User: The target is a DNA-binding protein from Acidobacteriota.

Target sequence: MNPAADWLKQAERDLAAASDSAANGHHEWAAFQAQQCAEKAVKALVQALHGTVLGHAITEILRGLPTSVPVPATLFDNAYELDKVYVMGCYRNEFASGWPADYFTEKTSRELFAHAKQVLEFCRSQIP

Starting antibody Fv: VH: QVQLQQSGAELVKPGASVKLSCKASGYTFTKHSMYWVKQRPGQGLEWIGEIFTFSGATNFNEKFKSKATLTVDKSSSTAYMQLSSLTSEDSAVYYCTRYGNYFYWGQGTLVTVSA VL: DIQMTQSPASLSVSVGETVTITCRASENINNALAWYQQKQGKSPQLLVYAASNLADGVPSRFSGSGSGTQYSLKINSLQSEDFGSYYCQHYYLYHWTFGGGTKLEIK

Predicted starting complex, target first:
Amino acid sequence: MNPAADWLKQAERDLAAASDSAANGHHEWAAFQAQQCAEKAVKALVQALHGTVLGHAITEILRGLPTSVPVPATLFDNAYELDKVYVMGCYRNEFASGWPADYFTEKTSRELFAHAKQVLEFCRSQIP
Amino acid sequence: QVQLQQSGAELVKPGASVKLSCKASGYTFTKHSMYWVKQRPGQGLEWIGEIFTFSGATNFNEKFKSKATLTVDKSSSTAYMQLSSLTSEDSAVYYCTRYGNYFYWGQGTLVTVSA
Amino acid sequence: DIQMTQSPASLSVSVGETVTITCRASENINNALAWYQQKQGKSPQLLVYAASNLADGVPSRFSGSGSGTQYSLKINSLQSEDFGSYYCQHYYLYHWTFGGGTKLEIK
């Protein structure tokens, strides 16, 4: 069993799904899938380093990594933008689609995709 | 040193399919996405899509989503692109390229679609 | 998609001259911009990445500059081996877009 590999595969699939959702005009789903990609990527890295995931915020997980992991300062900016997507979920209707379409535009989904891709690429580079 | 070795030129008939290959060496294949680019004479360069080499998941330019199929064989460190339902518009040089901290390009594969 | 407008489309210049090629992006691309040289029949060769970082082995007479939506490639003291086509490319979001190209001819 390789939990880090399983998380990483799912992260990549989530990012591909975000691209598909954005192409179909479903920018709220693209935003959610981008956030899921990045969350799974950092969990994969923690698992590969034999750590324990504490909390749900991508920024908190990155701060908890060993100092030997060279996290770029700009990655925290990327993670911060993705964490906003999780917070916005606290306002959604539990019986609706999950994310109000009004919150997310094509520009927003493109930017969140780019943030998630940078988090994913960093995590892939650090996993042995 | 990073190398991307592409398959040889193809002469094919309209309506057929072709499968191009890109063999990677000099790096860990699954740590970097593979990208594909089309170049027609006088038309410049167009991005076709990206394949995540670890999972096989893909991300496409919508223009090419129904034209191109991207796959990988991790055991041979080889990426593939299949082009279907060929027309004269598909006659071009096709490049594979890897982006990480740096850009590396294959030598290109010429595809000529001719009746 | 972010559009890249590259100019000029062609240039005819003498060895020793200085040339500047420009690219304008339709949106901020946050310095995620590369420049390539392409000789006829060859693959693109990277000159500059991240707007201003010279690629390995590229002569110092090449330089990239710019930010936001406006970027330039400058070639000082042009050499005869510098003829060919030049392209800019952004890699900022989930699509890549290339400039239309500049053909550099040596008189």
């Amino acid at each position: 069993m390789n939990p880090a590999a399983d998380w990483l595969k799912q992260a990549e699939r989530d990012l591909a799904a975000a691209s598909d959702s954005a192409a179909n005009g479903h920018h709220e789903w693209a935003a959610f899938q981008a956030q899921q990609c990045a969350e799974k990527a950092v969990k994969a890295l923690v698992q590969a380093l034999h750590g324990t995931v504490l909390g749900h915020a991508i920024t908190e997980i990155l701060r908890g990594l060993p100092t030997s992991v060279p996290v770029p300062a700009t990655l925290f900016d990327n993670a911060y933008e993705l964490d906003k997507v999780y917070v916005m979920g606290c306002y959604r209707n539990e019986f609706a689609s999950g994310w109000p379409a009004d919150y997310f535009t094509e520009k927003t989904s493109r930017e969140l995709f780019a943030h998630a891709k940078q988090v994913l690429e960093f995590c892939r580079s650090q996993i042995p | 040193q990073v190398q991307l070795q592409q398959s040889g030129a193809e002469l094919v008939k309209p309506g057929a399919s072709v499968k191009l290959s890109c063999k990677a060496s000099g790096y860990t294949f699954t740590k970097h996405s593979m990208y594909w680019v089309k170049q027609r004479p006088g038309q410049g360069l167009e991005w076709i899509g990206e394949i995540f080499t670890f999972s096989g998941a893909t991300n496409f330019n919508e223009k090419f989503k129904s034209k191109a199929t991207l796959t990988v064989d991790k055991s041979s460190s080889t990426a593939y692109m299949q082009l279907s339902s060929l027309t004269s518009e598909d006659s071009a040089v096709y490049y594979c390229t890897r982006y990480g901290n740096y850009f590396y390009w294959g030598q290109g594969t010429l595809v000529t679609v001719s009746a | 998609d972010i559009q890249m407008t590259q100019s000029p489309a062609s240039l005819s210049v003498s060895v020793g001259e200085t040339v500047t090629i420009t690219c304008r992006a339709s949106e901020n691309i946050n310095n995620a911009l590369a420049w390539y040289q392409q000789k006829q029949g060859k693959s693109p060769q990277l000159l500059v990445y991240a707007a201003s970082n010279l690629a390995d082995g590229v002569p110092s007479r090449f330089s990239g500059s710019g930010s936001g939506t406006q970027y330039s490639l400058k070639i000082n003291s042009l050499q005869s081996e510098d003829f060919g086509s030049y392209y800019c490319q952004h890699y900022y979001l989930y699509h890549w877009t290339f400039g239309g190209g500049t053909k550099l001819e040596i008189k």

Expert: Every structure and effect on binding described here comes from computation, not from experiment.

User: Numbering sequentially along the heavy chain (HC) and light chain (LC), the first step pairs HC F54L with LC Y92F. What happens?

Expert: HC Phe54, in CDR-H2, rests against the target's Ala5, Leu8 and Lys9, while LC Tyr92 only grazes Ala114. The pair is predicted to strengthen binding and becomes the incumbent. Leu54 keeps Leu8 and Lys9 but gives up Ala5, Phe92 still grazes Ala114, and HC Glu62 loses contact with Ala23. Leucine may fit this helical surface more comfortably, but neither edit can be credited alone.

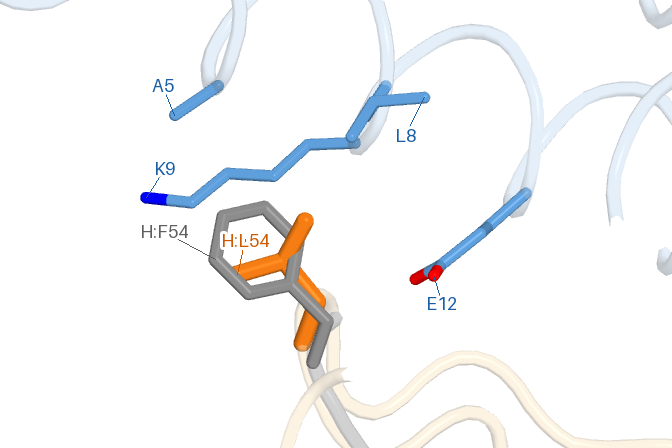
HC F54L beside the target's Ala5, Leu8, Lys9 and Glu12, with the old side chain in gray, the new one in orange and target residues in blue. Only one of the repeated predictions is pictured each time, with dashes for its possible hydrogen bonds; the discussion ignores those that don't recur across predictions.

User: What about HC K31Y?

Expert: HC Lys31, in CDR-H1, hydrogen-bonds to the backbone of the target's Ile127. Tyrosine is predicted to weaken binding sharply, so the incumbent stays. No reliable bound arrangement emerges. A flexible amine can probably reach that backbone in a way a rigid ring cannot.

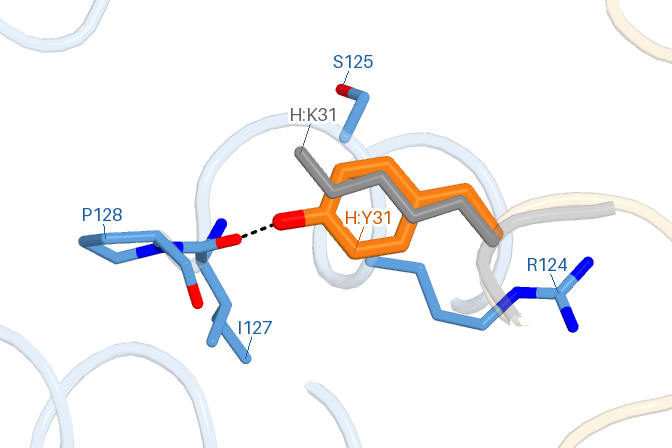
HC K31Y near the target's Arg124, Ser125, Ile127 and Pro128.

User: And HC H32D together with HC S55Q?

Expert: HC His32 just brushes the target's Arg124. HC Ser55 lies against Lys9 and Glu12, hydrogen-bonding to Glu12 through both backbone and side chain. Predicted binding is far weaker, and both edits are dropped. The variant's placement is uncertain. Glutamine may be too long for serine's close bonding geometry, though Asp32 could also be responsible.

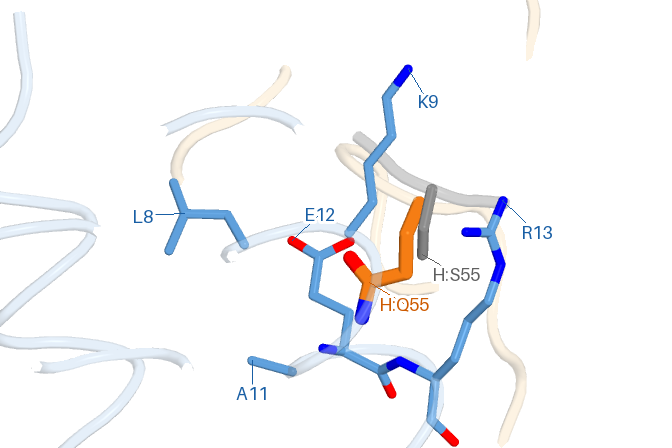
HC S55Q, laid onto the incumbent's pose, by the target's Leu8, Lys9, Glu12 and Arg13.

User: What does HC F52A do?

Expert: HC Phe52, in CDR-H2, presses against the target's Glu12, Leu15 and Ala16. Alanine is predicted to weaken binding greatly and is not kept. The complex has no dependable pose. Removing the ring probably leaves a gap over a nonpolar patch that a methyl group cannot fill.

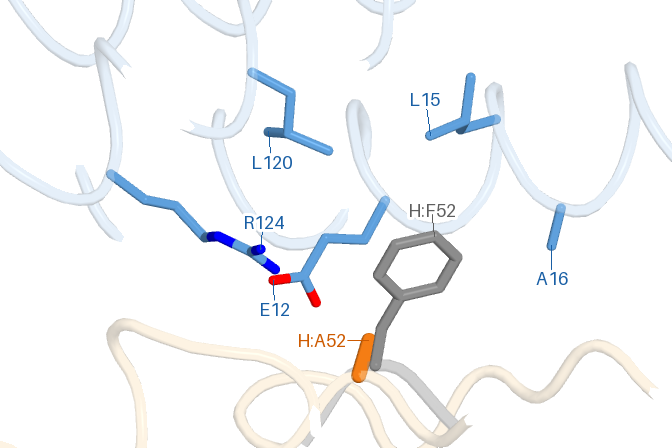
HC F52A with the target's Glu12, Leu15, Ala16, Leu120 and Arg124.

User: How does HC F103I fare?

Expert: HC Phe103, in CDR-H3, has no consistent contact with the target. The edit is predicted to strengthen binding and joins the incumbent. Ile103 makes no lasting contact either, so the contacts do not explain the gain. An indirect effect on loop shape or chain pairing is possible.

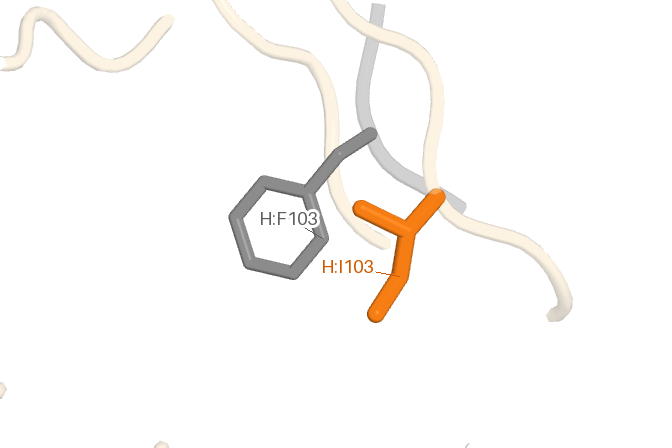
HC F103I, with no target residue near enough to draw.

User: Suppose HC F52E comes with HC L54F.

Expert: In the incumbent, HC Phe52 covers the target's Glu12, Leu15 and Leu120, and HC Leu54 meets Leu8 and Lys9. A large loss of binding is predicted, so neither edit stays. There is no trustworthy pose to inspect. Since the starting design accommodates Phe54, the likelier cause is Glu52, which would put a negative charge among leucines and beside Glu12.

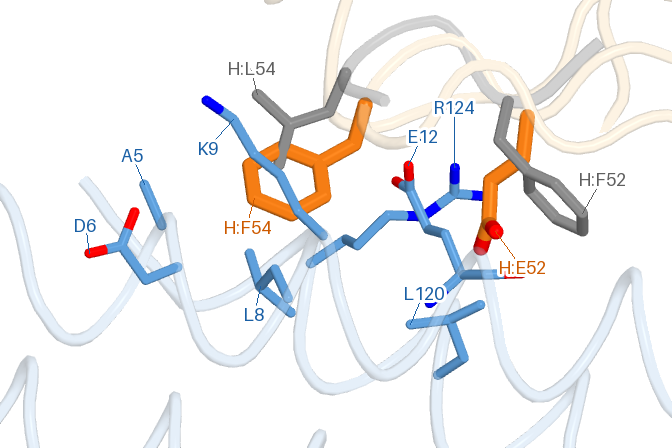
HC F52E and HC L54F, laid onto the incumbent's pose, near the target's Leu8, Lys9, Glu12 and Leu120.

User: What about HC F52Y with LC Y94W?

Expert: HC Phe52 has those same contacts, and LC Tyr94, in CDR-L3, leans on the target's Arg110 and Phe113. Together the edits are predicted to weaken binding substantially, and the incumbent stands. Tyr52 touches Glu12 and Ala16 but loses Leu15 and Leu120. Trp94 keeps Arg110 and Phe113 and adds Ser19 and Ala22. The leucine patch may reject a hydroxyl, or tryptophan's bulk may shift the fit. Either way, extra contacts need not mean a better design.

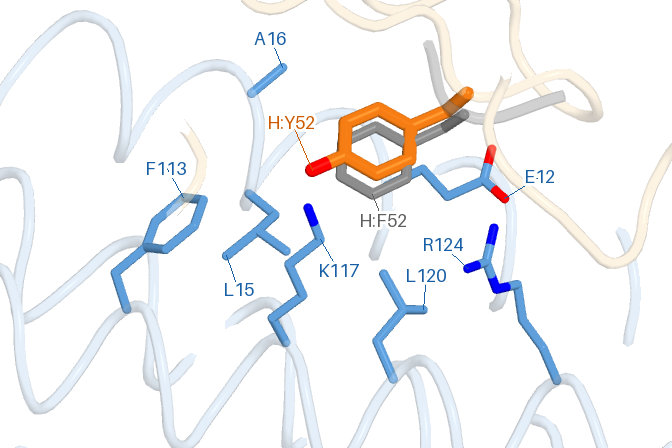
HC F52Y among the target's Glu12, Leu15, Ala16 and Leu120.

User: And HC E50D plus HC F52H?

Expert: HC Glu50 forms a salt bridge with the target's Lys117, while HC Phe52 sits on Glu12, Leu15 and Leu120. Binding is predicted to weaken severely, and the pair is discarded. No clear docking arrangement remains. Aspartate keeps the charge but may fall short of Lys117, and histidine is smaller and more polar than phenylalanine. Either could account for the loss.

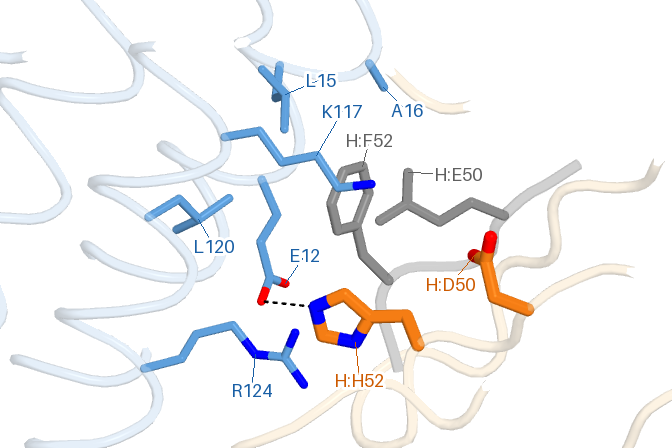
HC F52H and HC E50D with the target's Glu12, Leu15, Lys117 and Leu120.

User: What if HC F52E is combined with HC S55G?

Expert: HC Phe52 covers the leucine patch, and HC Ser55 contacts the target's Lys9, Glu12 and Arg13, with its hydrogen bonding to Glu12. This step is also predicted to weaken binding greatly and is set aside. The pose is unresolved. Beyond the likely mismatch of Glu52, glycine removes the bonding hydroxyl and may loosen the loop.

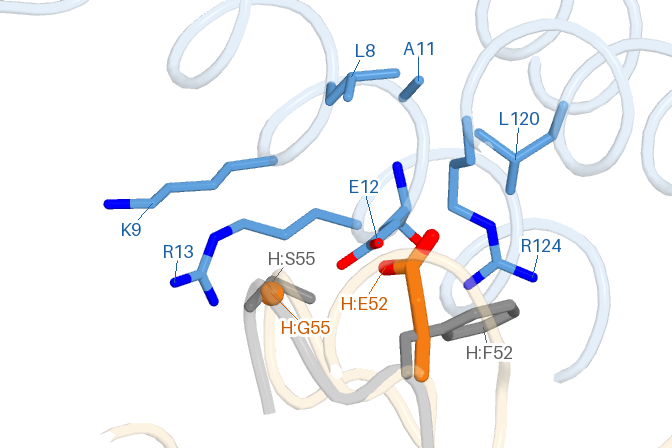
HC F52E and HC S55G, laid onto the incumbent's pose, by the target's Lys9, Glu12, Arg13 and Leu120.

User: How about HC S55R with HC A57N?

Expert: HC Ser55 holds the target's Glu12, close to Lys9 and Arg13, and HC Ala57 rests against Arg13. The prediction is much weaker binding, leaving the incumbent unchanged. The variant cannot be placed with confidence. Arginine could in principle pair with Glu12, but it brings bulk and positive charge next to Lys9 and Arg13. Asparagine may also crowd the space alanine occupies.

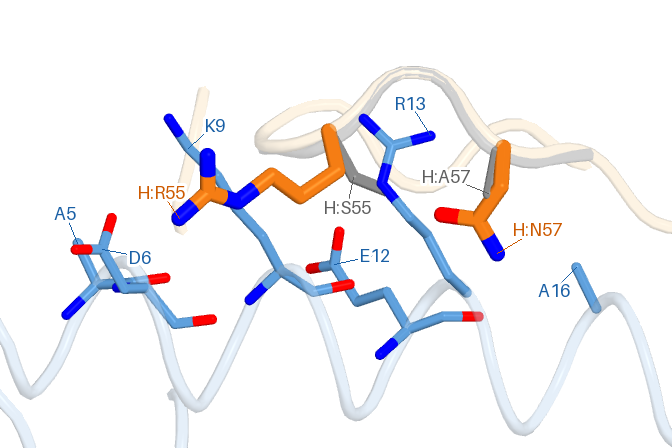
HC S55R and HC A57N, laid onto the incumbent's pose, near the target's Lys9, Glu12, Arg13 and Ala16.

User: What comes of HC E50D with HC L54V?

Expert: HC Glu50 pairs with the target's Lys117, and HC Leu54 lies on Leu8 and Lys9. Predicted binding weakens markedly, so neither is retained. Again no convincing pose appears. Both edits shorten a side chain and may cost it the necessary reach. Asp50 now features in two large losses, but never alone, so its share is uncertain.

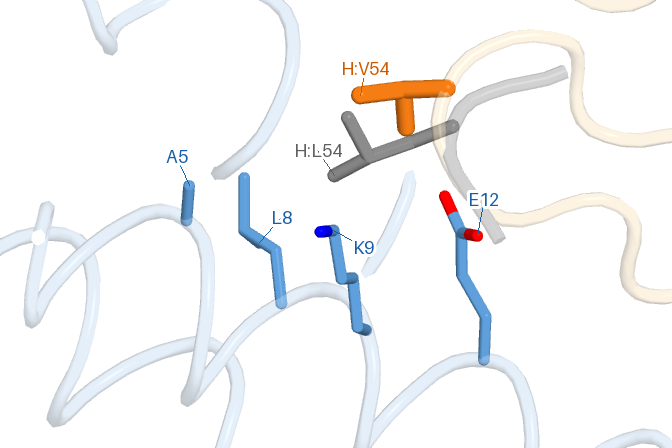
HC L54V, laid onto the incumbent's pose, beside the target's Ala5, Leu8, Lys9 and Glu12.

User: And HC L54Y by itself?

Expert: It replaces the leucine that touches the target's Leu8 and Lys9. Tyrosine is predicted to weaken binding by a wide margin, and leucine stays. Tyr54 contacts Ala5 and Lys9 but leaves Leu8, while HC Asn59 gains a hydrogen bond to Ser19. The original phenylalanine does reach Leu8, so the added hydroxyl may be what moves the ring off that nonpolar contact.

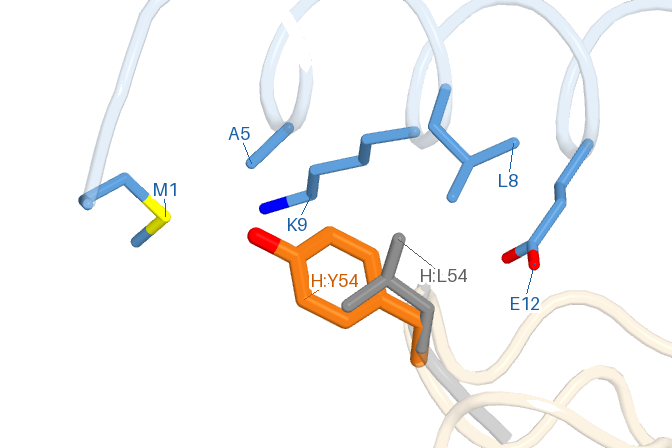
HC L54Y with the target's Met1, Ala5, Leu8, Lys9 and Glu12.

User: What do HC N101E and LC L93F do together?

Expert: HC Asn101, in CDR-H3, makes no persistent target contact, and LC Leu93, in CDR-L3, touches Arg110. This combination is predicted to strengthen binding and becomes the incumbent. Glu101 still has no regular contact, but Phe93 spreads across Arg110, Glu111 and Ala114. LC Ile2 also gains Arg110, and LC Tyr94 gains Ala22. Broader coverage of the helix by the ring is a plausible reason, although Glu101 may contribute indirectly.

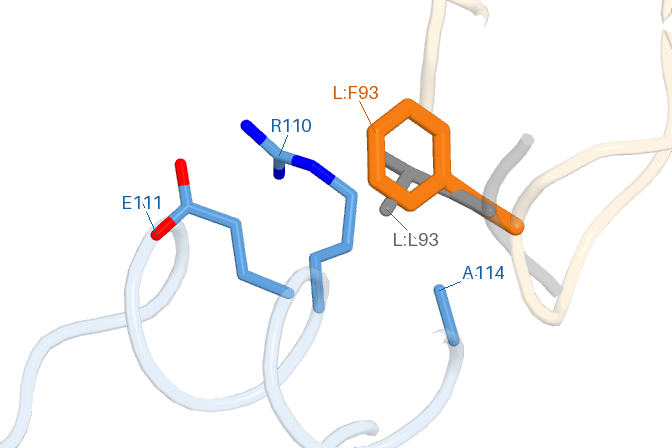
LC L93F beside the target's Arg110, Glu111 and Ala114.

User: What is the effect of HC H32Y?

Expert: HC His32 makes only glancing contact with the target's Arg124. Predicted binding is essentially unchanged, and the incumbent keeps histidine. Tyr32 merely skims Arg124 too, suggesting a peripheral position with room for either ring.

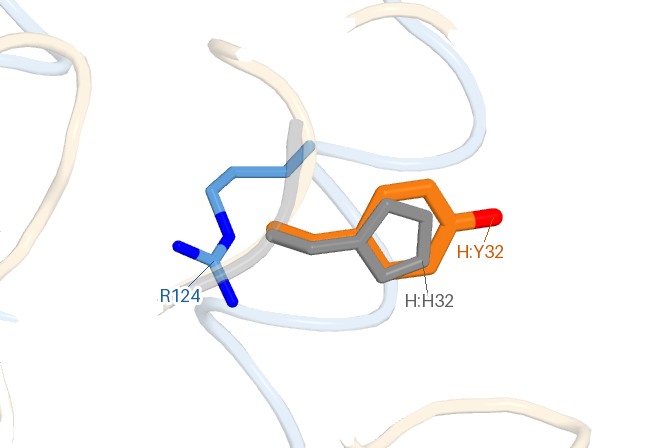
HC H32Y near the target's Arg124.

User: And HC T58V with LC W96Y?

Expert: HC Thr58 is in marginal contact with the target's Ala16, as LC Trp96 is with Lys117. The step is predicted to strengthen binding, and both edits are carried forward. The new side chains remain just as marginal, but LC Phe93 gains packing against Lys117 and Gln118, and its backbone hydrogen-bonds to Lys117. Meanwhile LC Phe93 and LC Ile2 leave Arg110, and LC Phe92 leaves Ala114. The smaller Tyr96 may let CDR-L3 settle differently, though its effect cannot be separated from that of Val58.

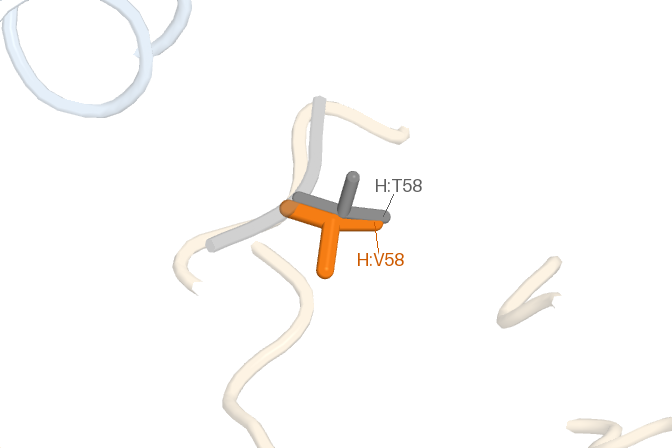
HC T58V, with no target residue close enough to appear.

User: What about HC S33H with HC A57L?

Expert: HC Ser33 scarcely reaches the target's Arg124, and HC Ala57 sits against Arg13. A steep drop in binding is predicted, and the incumbent is retained. The modelled complex is too uncertain to read contacts from. Both edits enlarge small residues, so crowding at either site is a reasonable guess.

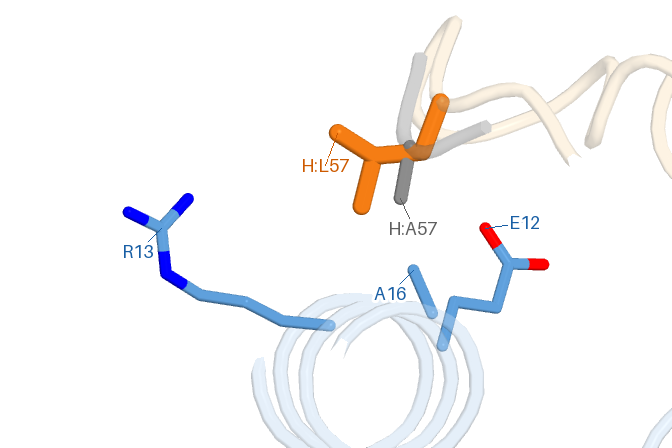
HC A57L near the target's Glu12, Arg13 and Ala16.

User: Which design is best overall?

Expert: The incumbent, carrying HC F54L, T58V, N101E and F103I with LC Y92F, L93F and W96Y. It is predicted to bind far more strongly than the starting design, with a confidently modelled interface.

Final sequences: VH: QVQLQQSGAELVKPGASVKLSCKASGYTFTKHSMYWVKQRPGQGLEWIGEIFTLSGAVNFNEKFKSKATLTVDKSSSTAYMQLSSLTSEDSAVYYCTRYGEYIYWGQGTLVTVSA VL: DIQMTQSPASLSVSVGETVTITCRASENINNALAWYQQKQGKSPQLLVYAASNLADGVPSRFSGSGSGTQYSLKINSLQSEDFGSYYCQHYFFYHYTFGGGTKLEIK

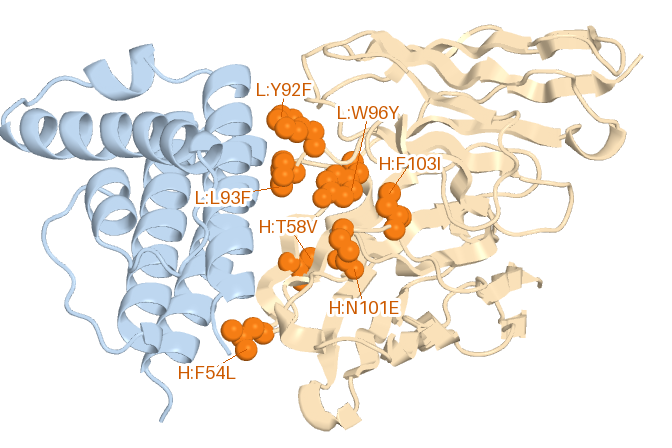
The whole final complex, with the target in pale blue, the binder in pale orange and side chains that differ from the start as orange spheres.

User: What does this target want from a binder?

Expert: The predictions favor nonpolar packing across its helices, surrounded by polar groups of the right reach. HC 52 suits phenylalanine, covering the target's Glu12, Leu15, Ala16 and Leu120. HC 54 suits leucine against Leu8 and Lys9, and small residues at HC 55 and 57 fit beside Glu12 and Arg13, with serine supplying hydrogen bonds. On the light chain, the favored design lays Phe93 along Ala114, Lys117, Gln118 and Glu121, and Tyr94 against Arg110 and Phe113.

Among polar contacts, the predictions favor keeping HC Lys31 at the backbone of Ile127, and HC Glu50 on Lys117, which HC Tyr35 also bonds to. Untested supporting contacts include salt bridges from HC Lys65 to Asp20 and LC Glu27 to Arg110, and hydrogen bonds from HC Asn59 and LC His95 to Ser19.

The predictions disfavor alanine at HC 52 and tyrosine at HC 31 or 54. From paired edits, and so less certainly, they also argue against polar residues at HC 52, a shorter acid at HC 50, replacing HC Ser55 and enlarging HC Ala57. The gains instead come with edits in CDR-L3, CDR-H3 and at HC 54 and 58 that leave those anchors in place.